# Fitting a helical minibinder to a bacterial sterol carrier protein

How can a binder cover a greasy surface without crowding it or burying a charge? This site on a bacterial sterol carrier protein is rich in methionine, leucine, valine and phenylalanine, interspersed with polar and charged residues that need water or a suitable partner.

Target sequence: MDCRTLFTEMATRFDGTAAGDWQAVFLFLIDGSNGGEFVLRIGGGVCEVTEGRTDDATTTITTSDETWLGIVDGSVNPMTAFMTGKVKVAGNMGDVMKLQDPSLFRRD

Starting binder, 79 residues: SNGGELSAEEFDEKVEEALEEAEEKLEKSKNKEEREEIYEEIAERIQEYLDQYKDKGGKTILALKILFKLFVLKKKFDN

Here is the predicted structure of the unmutated complex.
């Protein structure tokens, strides 16, 4: 399991109709040999994942591969990771709140 | 006694309920010390649910949803 596969799988669940004309750029900086730099770009009813950095990110998540993979697989408590600085979020509150909309991504 | 195992759907529902209850408590909180106690209570509840979570196959969107909800809560009350 690697981070590219996780983000790509998440992007396949995106519902462009539910997103309307929302545009957002999320940058994930995941340190470690199983991490990487990923851009999740939402706009025009699509969600694209690319590797690398960008200058136009509205929200940036910074963490380690062990922390991120552990949160995803349920072995790391996300509140504890956030409280202890193991995951940091900086950016646009509107985009962060919008991503919580359950209609944007299928759970399965 | 809340023994047993949680599916991914049940885990998500319990975390959502815990965060809604925590937000109500945070709205009534009067200082940073009270809010930190509420945050620690949330962490303990999430840990209880993680200990019961059967599938262990998390989804990236579930992880992001929880992380971002926690960020919004802390940002709203810790400014």

All structures and effects on binding here are computed, with outcomes reflecting how a predicted interface is rated rather than any measurement. Each variant is built on the best design so far, called the reference, and replaces it only by ranking better. Substitutions are always in the binder.

## Leu70→Ala

Problem: Leu70, in binder helix 3, rests against the target's Pro78 and Met79. What does trimming it to alanine do?

Solution: Predicted affinity rises, and this variant becomes the reference. Ala70 touches the target's Met79 and Phe82, while binder Ile46 gains Met79 and binder Leu67 gains Phe82. A small side chain probably lets its neighbors settle closer.

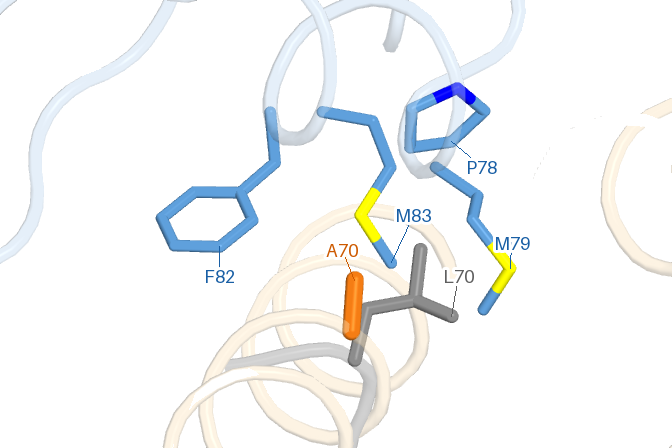
Leu70→Ala near the target's Pro78, Met79, Phe82 and Met83, with the old side chain gray, the new one orange and target residues blue. These views use one predicted model apiece and draw its polar contacts as dashes; the discussion ignores those that don't recur across predictions.

## Ile42→Ala

Problem: Ile42, in helix 2, contacts the target's Met79. How does alanine compare?

Solution: The substitution is predicted to be neutral and is not kept. Ala42 still reaches Met79, and binder Leu19 and Tyr39 join it there, perhaps compensating for the lost bulk.

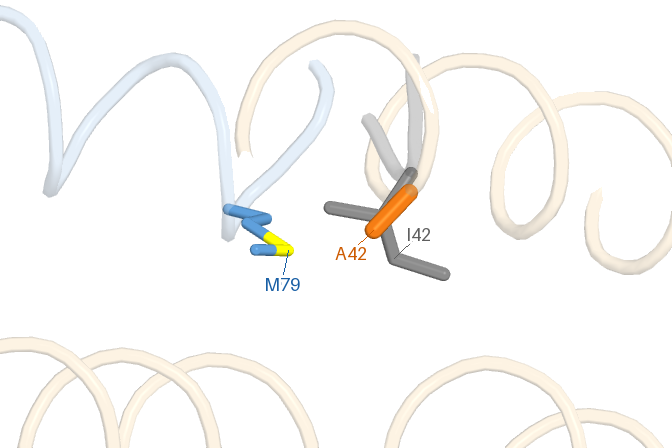
Ile42→Ala beside the target's Met79.

## Ala43→Lys

Problem: Ala43, in helix 2, touches the target's Met79 and makes a backbone hydrogen bond to its Asn77. What happens with lysine?

Solution: The variant ranks worse. Lys43 keeps both interactions and adds the target's Thr80 and Met83, but placing a charge beside methionines may cost more than the added contact returns.

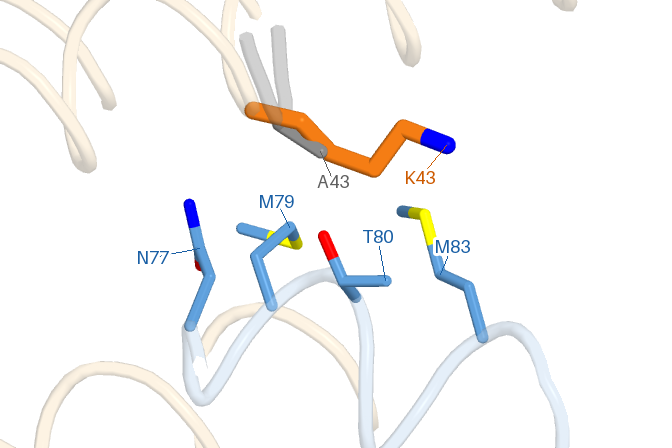
Ala43→Lys with the target's Asn77, Met79, Thr80 and Met83.

## Ala8→Leu

Problem: Ala8, in helix 1, only grazes the target's Arg107. How does leucine fare?

Solution: It comes out behind in the prediction. Leu8 lies against Arg107, but binder Leu67 loses the target's Phe82 and Val89. Bulk at this edge may shift the binder's seating.

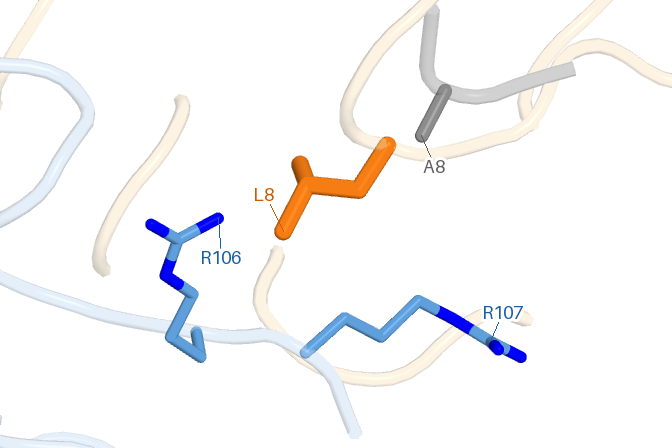
Ala8→Leu near the target's Arg106 and Arg107.

## Gly57→Gln and Val72→Tyr

Problem: In helix 3, Gly57 brushes the target's Glu9 and Arg13, and Val72 contacts its Met97. What follows from enlarging both?

Solution: Predicted affinity holds about level, so the reference stands. Gln57 only skims the target's Arg13, Arg107 and Asp108, while Tyr72 spans its Met93 and Met97. Either both substitutions matter little or their effects cancel.

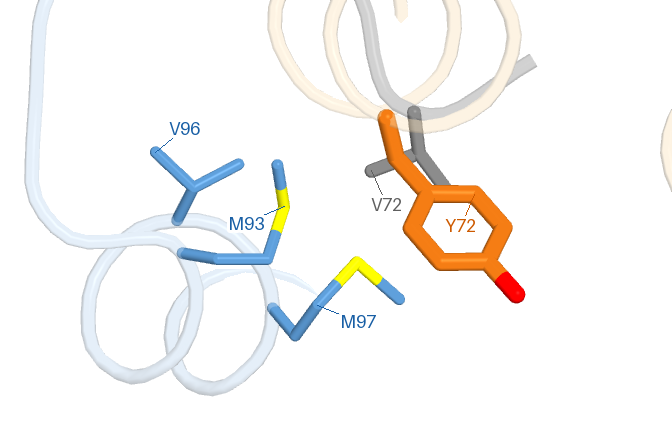
Val72→Tyr with the target's Met93, Val96 and Met97.

## Lys65→Ile

Problem: Lys65, in helix 3, has a backbone hydrogen bond with the target's Gln100. What is the effect of isoleucine?

Solution: The change is computed to be favorable and is carried forward. Ile65 makes only light contact with the target's Leu99, Gln100 and Arg107, while binder Ile61 gains Arg107 and binder Phe68 gains Gln100. Removing a positive charge near Arg107 may explain the benefit.

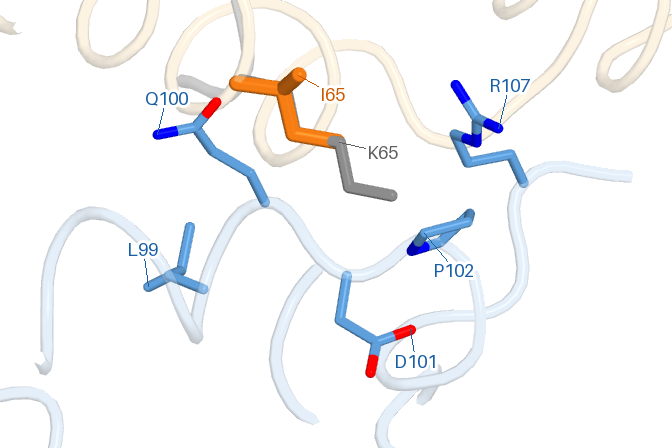
Lys65→Ile among the target's Leu99, Gln100, Asp101, Pro102 and Arg107.

## Lys74→Ile

Problem: Lys74, in helix 3, lies across the target's Phe82 and Met83. What does isoleucine do here?

Solution: Predicted affinity falls sharply. Ile74 touches the same residues, so its contacts do not explain the drop. Possibly lysine's flexible carbon chain covers this patch while its charge stays in water, a pose a branched residue cannot copy.

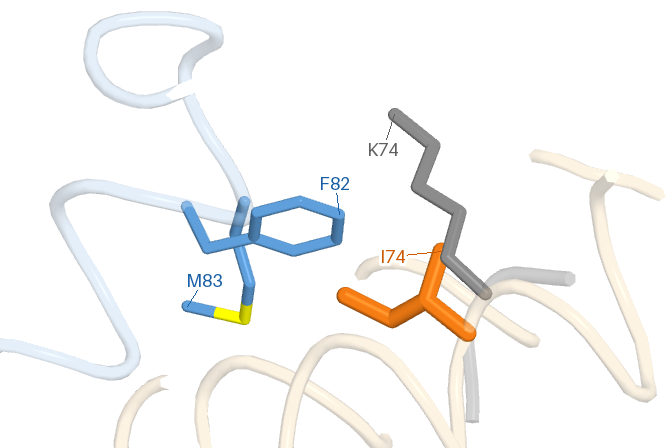
Lys74→Ile against the target's Phe82 and Met83.

## Phe71→Tyr

Problem: Phe71, in helix 3, sits among the target's Phe82, Val89, Met93 and Val96. Does a hydroxyl group matter?

Solution: The variant ranks about the same and is not adopted. Tyr71 keeps all these partners, suggesting that the ring does the work and the hydroxyl is tolerated.

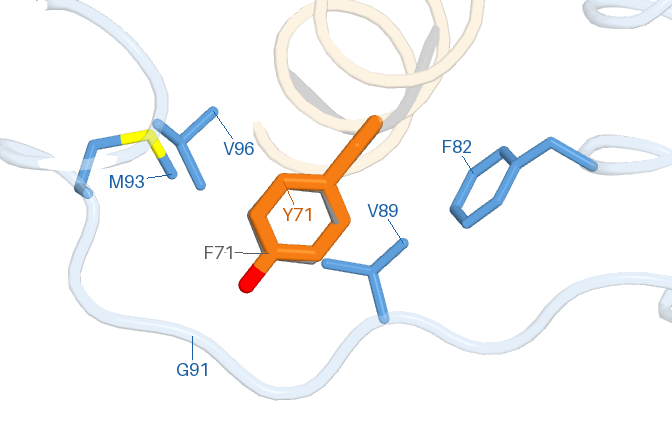
Phe71→Tyr with the target's Phe82, Val89, Gly91, Met93 and Val96.

## Ala70→Leu

Problem: Ala70 touches the target's Met79 and Phe82. How does leucine behave in the present reference?

Solution: It is predicted to be strongly deleterious. Leu70 contacts the target's Pro78 and Met79, but binder Ile42 and Ile46 lose Met79, and binder Gln47 loses its hydrogen bond to the target's Asn77. Leucine seems to wedge helix 2 away.

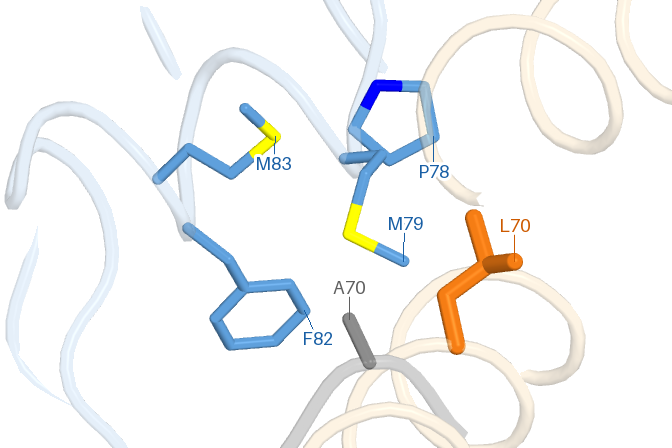
Ala70→Leu near the target's Pro78, Met79, Phe82 and Met83.

## Lys69→Arg

Problem: Lys69, in helix 3, hydrogen-bonds to the target's Gln100. How does arginine, with the same charge, compare?

Solution: The variant ranks worse. Arg69 retains the bond and also leans on Gln100, while binder Ile61 loses the target's Leu99. These contacts offer no clear explanation.

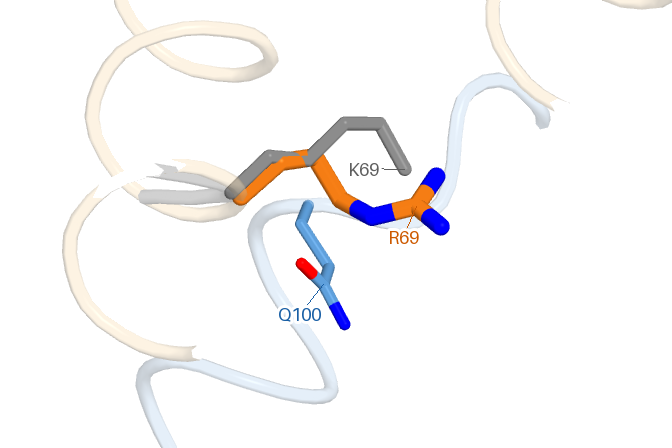
Lys69→Arg beside the target's Gln100.

## Ile61→Val and Phe71→Leu

Problem: In helix 3, Ile61 contacts the target's Met10, Leu99, Phe105 and Arg107, and Phe71 its Phe82, Val89, Met93 and Val96. What if both shrink?

Solution: The pair comes out far behind in the prediction. Val61 gives up Leu99 and Arg107, and Leu71 gives up Met93. Poorer hydrophobic filling is plausible, though neither substitution can be singled out.

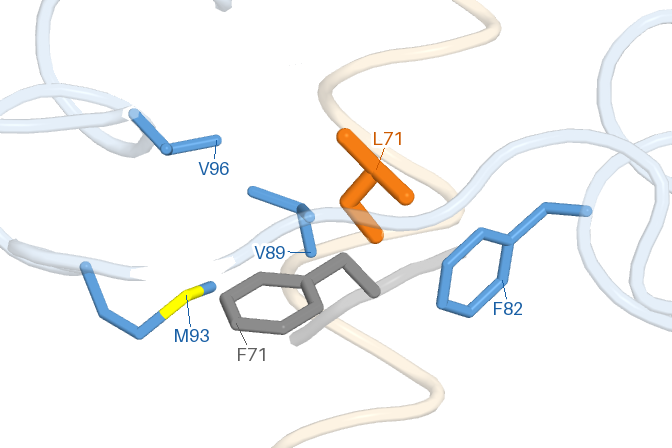
Phe71→Leu with the target's Phe82, Val89, Met93 and Val96.

## Ala70→Lys

Problem: Ala70 faces the target's Met79 and Phe82. What does a long, flexible lysine do there?

Solution: It is computed to be highly unfavorable. Lys70 keeps these partners and adds the target's Met83, but binder Ile61 and Leu64 both lose the target's Leu99. As with leucine, bulk probably disturbs the fit, and the charge may add a penalty.

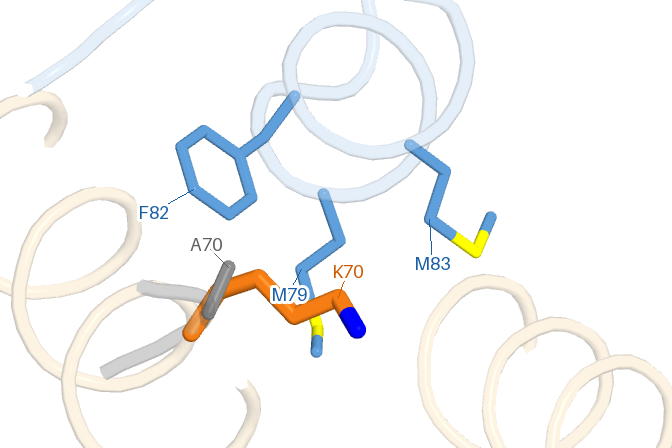
Ala70→Lys against the target's Met79, Phe82 and Met83.

## Thr60→Met

Problem: Thr60, in helix 3, hydrogen-bonds to the backbone of the target's Leu6 and touches its Met10. How does methionine fare?

Solution: Predicted affinity is essentially unchanged, and threonine stays. Met60 reaches the target's Leu6, Phe7, Met10, Trp68 and Val72. The wider nonpolar contact may simply offset the lost hydrogen bond.

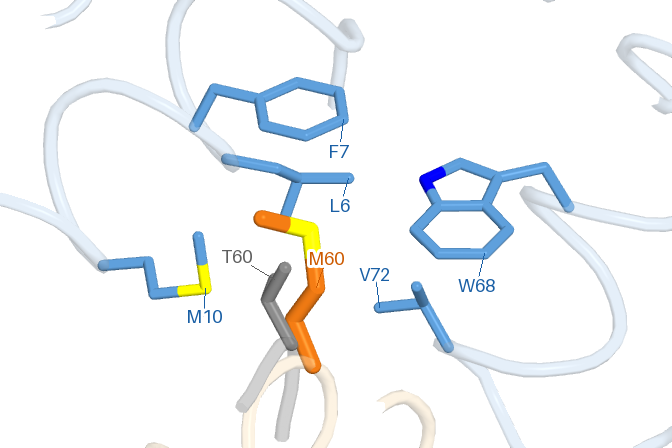
Thr60→Met among the target's Leu6, Phe7, Met10, Trp68 and Val72.

## Asp12→Glu and Lys75→Ala

Problem: Asp12, in helix 1, forms a salt bridge with the target's Arg107, and Lys75, in helix 3, lies against its Met93. What happens when the first lengthens and the second shortens?

Solution: Predicted affinity falls. Glu12 preserves the bridge and adds the target's Pro102, while Ala75 scarcely reaches Met93. Uncovering that methionine could be the cost, but the effects are not separated.

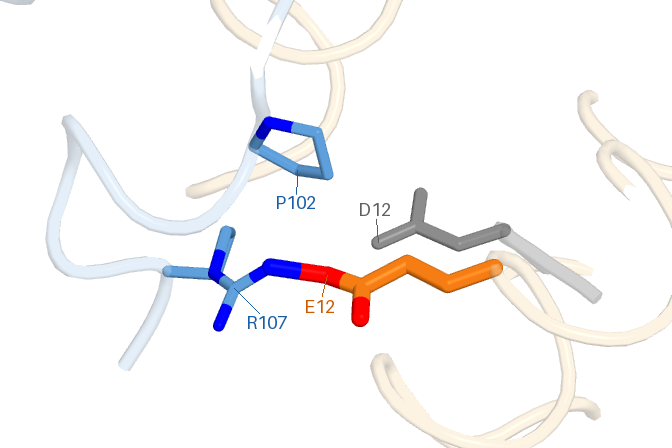
Asp12→Glu with the target's Pro102 and Arg107.

## Tyr39→Leu

Problem: Tyr39, in helix 2, contacts the target's Met83. How does leucine compare?

Solution: The variant ranks far worse. Leu39 still touches Met83, but binder Ile46 loses the target's Met79, and binder Ile61 and Leu64 lose its Leu99. The ring may suit methionine better or help position the helices.

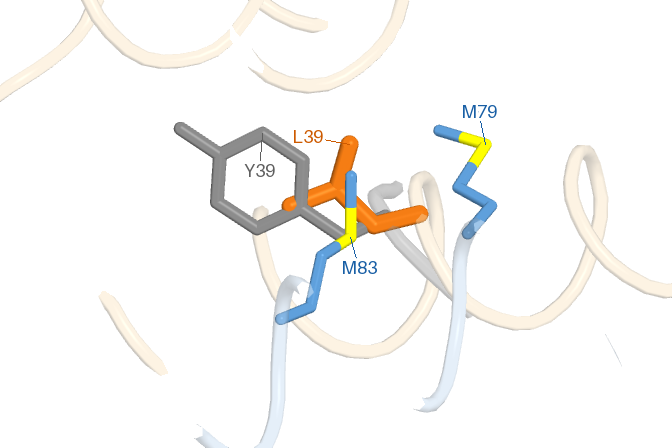
Tyr39→Leu near the target's Met79 and Met83.

## Lys69→Ser

Problem: Lys69 donates a hydrogen bond to the target's Gln100. What is the effect of a short polar serine?

Solution: Predicted affinity falls steeply, although Ser69 also bonds to Gln100. Binder Val72 loses the target's Met97. Since arginine keeps the bond too, lysine's particular length and shape may matter more than the bond alone.

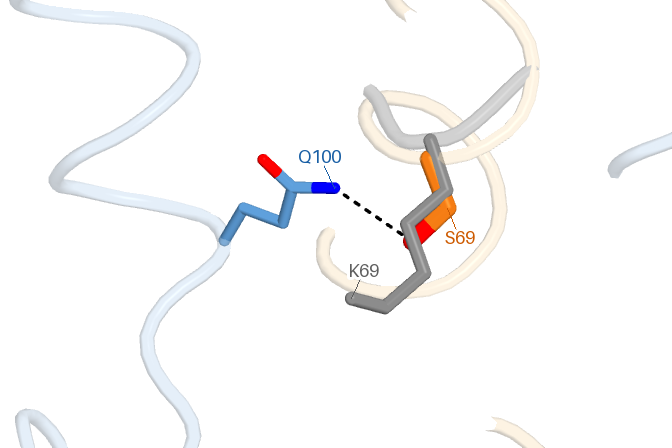
Lys69→Ser beside the target's Gln100.

## Ile66→Val and Phe68→Leu

Problem: In helix 3, Ile66 touches the target's Pro78, and Phe68 reaches its Phe26, Ile61, Val89, Val96, Leu99 and Gln100. What if both shrink?

Solution: The pair comes out ahead in the prediction and becomes the reference. Val66 adds the target's Met79, while Leu68 keeps only Val96, Leu99 and Gln100. Binder Asp55 gains a salt bridge to the target's Arg13. Less bulk may let the helix reseat, though neither substitution earns the credit alone.

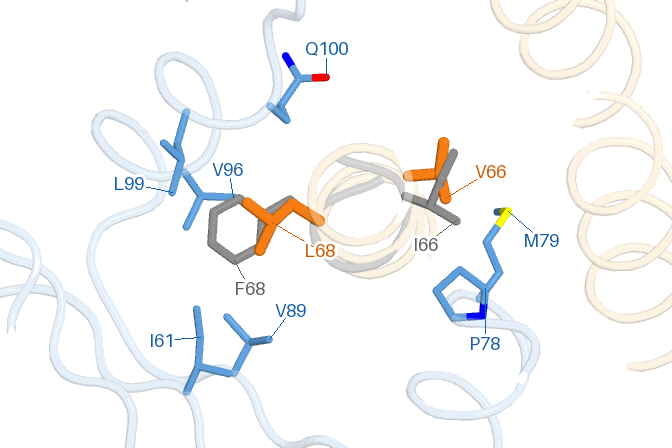
Phe68→Leu and Ile66→Val with the target's Ile61, Pro78, Met79, Val89, Val96, Leu99 and Gln100.

## Ile65→His and Lys74→His

Problem: Ile65 now contacts the target's Gln100, Pro102 and Phe105, and Lys74 its Phe82 and Met83. How does histidine fare at both positions?

Solution: The combination is predicted to be deleterious. His65 hydrogen-bonds to the backbone of the target's Leu99 and touches Gln100 but leaves Pro102 and Phe105, while His74 keeps lysine's partners. The salt bridge from binder Asp55 also disappears. Lost nonpolar contact may contribute, but either substitution could be responsible.

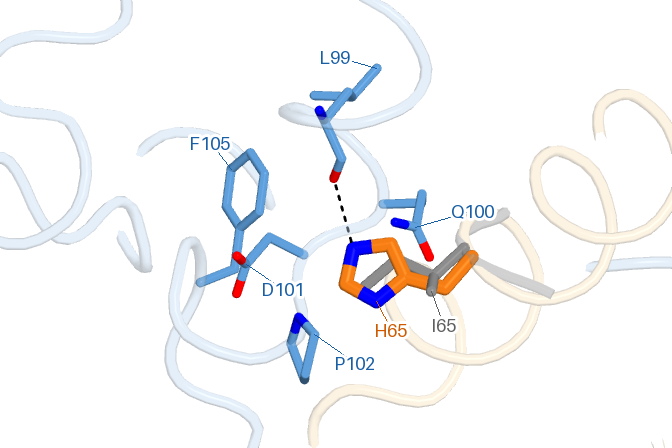
Ile65→His among the target's Leu99, Gln100, Asp101, Pro102 and Phe105.

## What this target wants from a binder

The best design carries Lys65→Ile, Ile66→Val, Phe68→Leu and Leu70→Ala. It ranks far better than the start, and its interface is predicted with confidence.

Final binder: SNGGELSAEEFDEKVEEALEEAEEKLEKSKNKEEREEIYEEIAERIQEYLDQYKDKGGKTILALIVLLKAFVLKKKFDN

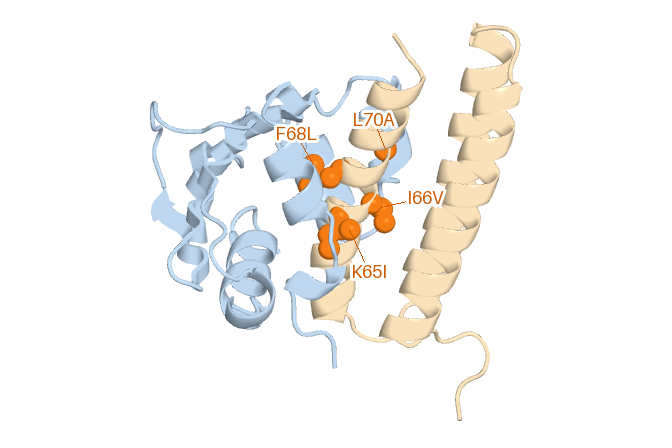
The final complex, with the target pale blue, the binder pale orange and side chains that differ from the start as orange spheres.

The predictions favor a closely fitted hydrophobic face on binder helix 3. Ile61 and Leu64 cover the target's Met10, Ile65 meets its Pro102 and Phe105, and an aromatic ring at binder position 71 sits among its Phe82, Val89, Met93 and Val96. Binder position 70 does best as alanine against the target's Met79, and the smaller Val66 and Leu68 are favored as a pair.

Around this core, the predictions favor the binder's Tyr39 against the target's Met83, Lys69 at its Gln100, and Lys74 across its Phe82 and Met83. Binder Asp12 and Asp55 pair with the target's Arg107 and Arg13, respectively, though their contributions are not isolated.

The predictions disfavor bulk at binder position 70, leucine at 8, lysine at 43 or 65, and shrinking 61 and 71 together. At this site, additional contacts alone are a poor guide to predicted affinity.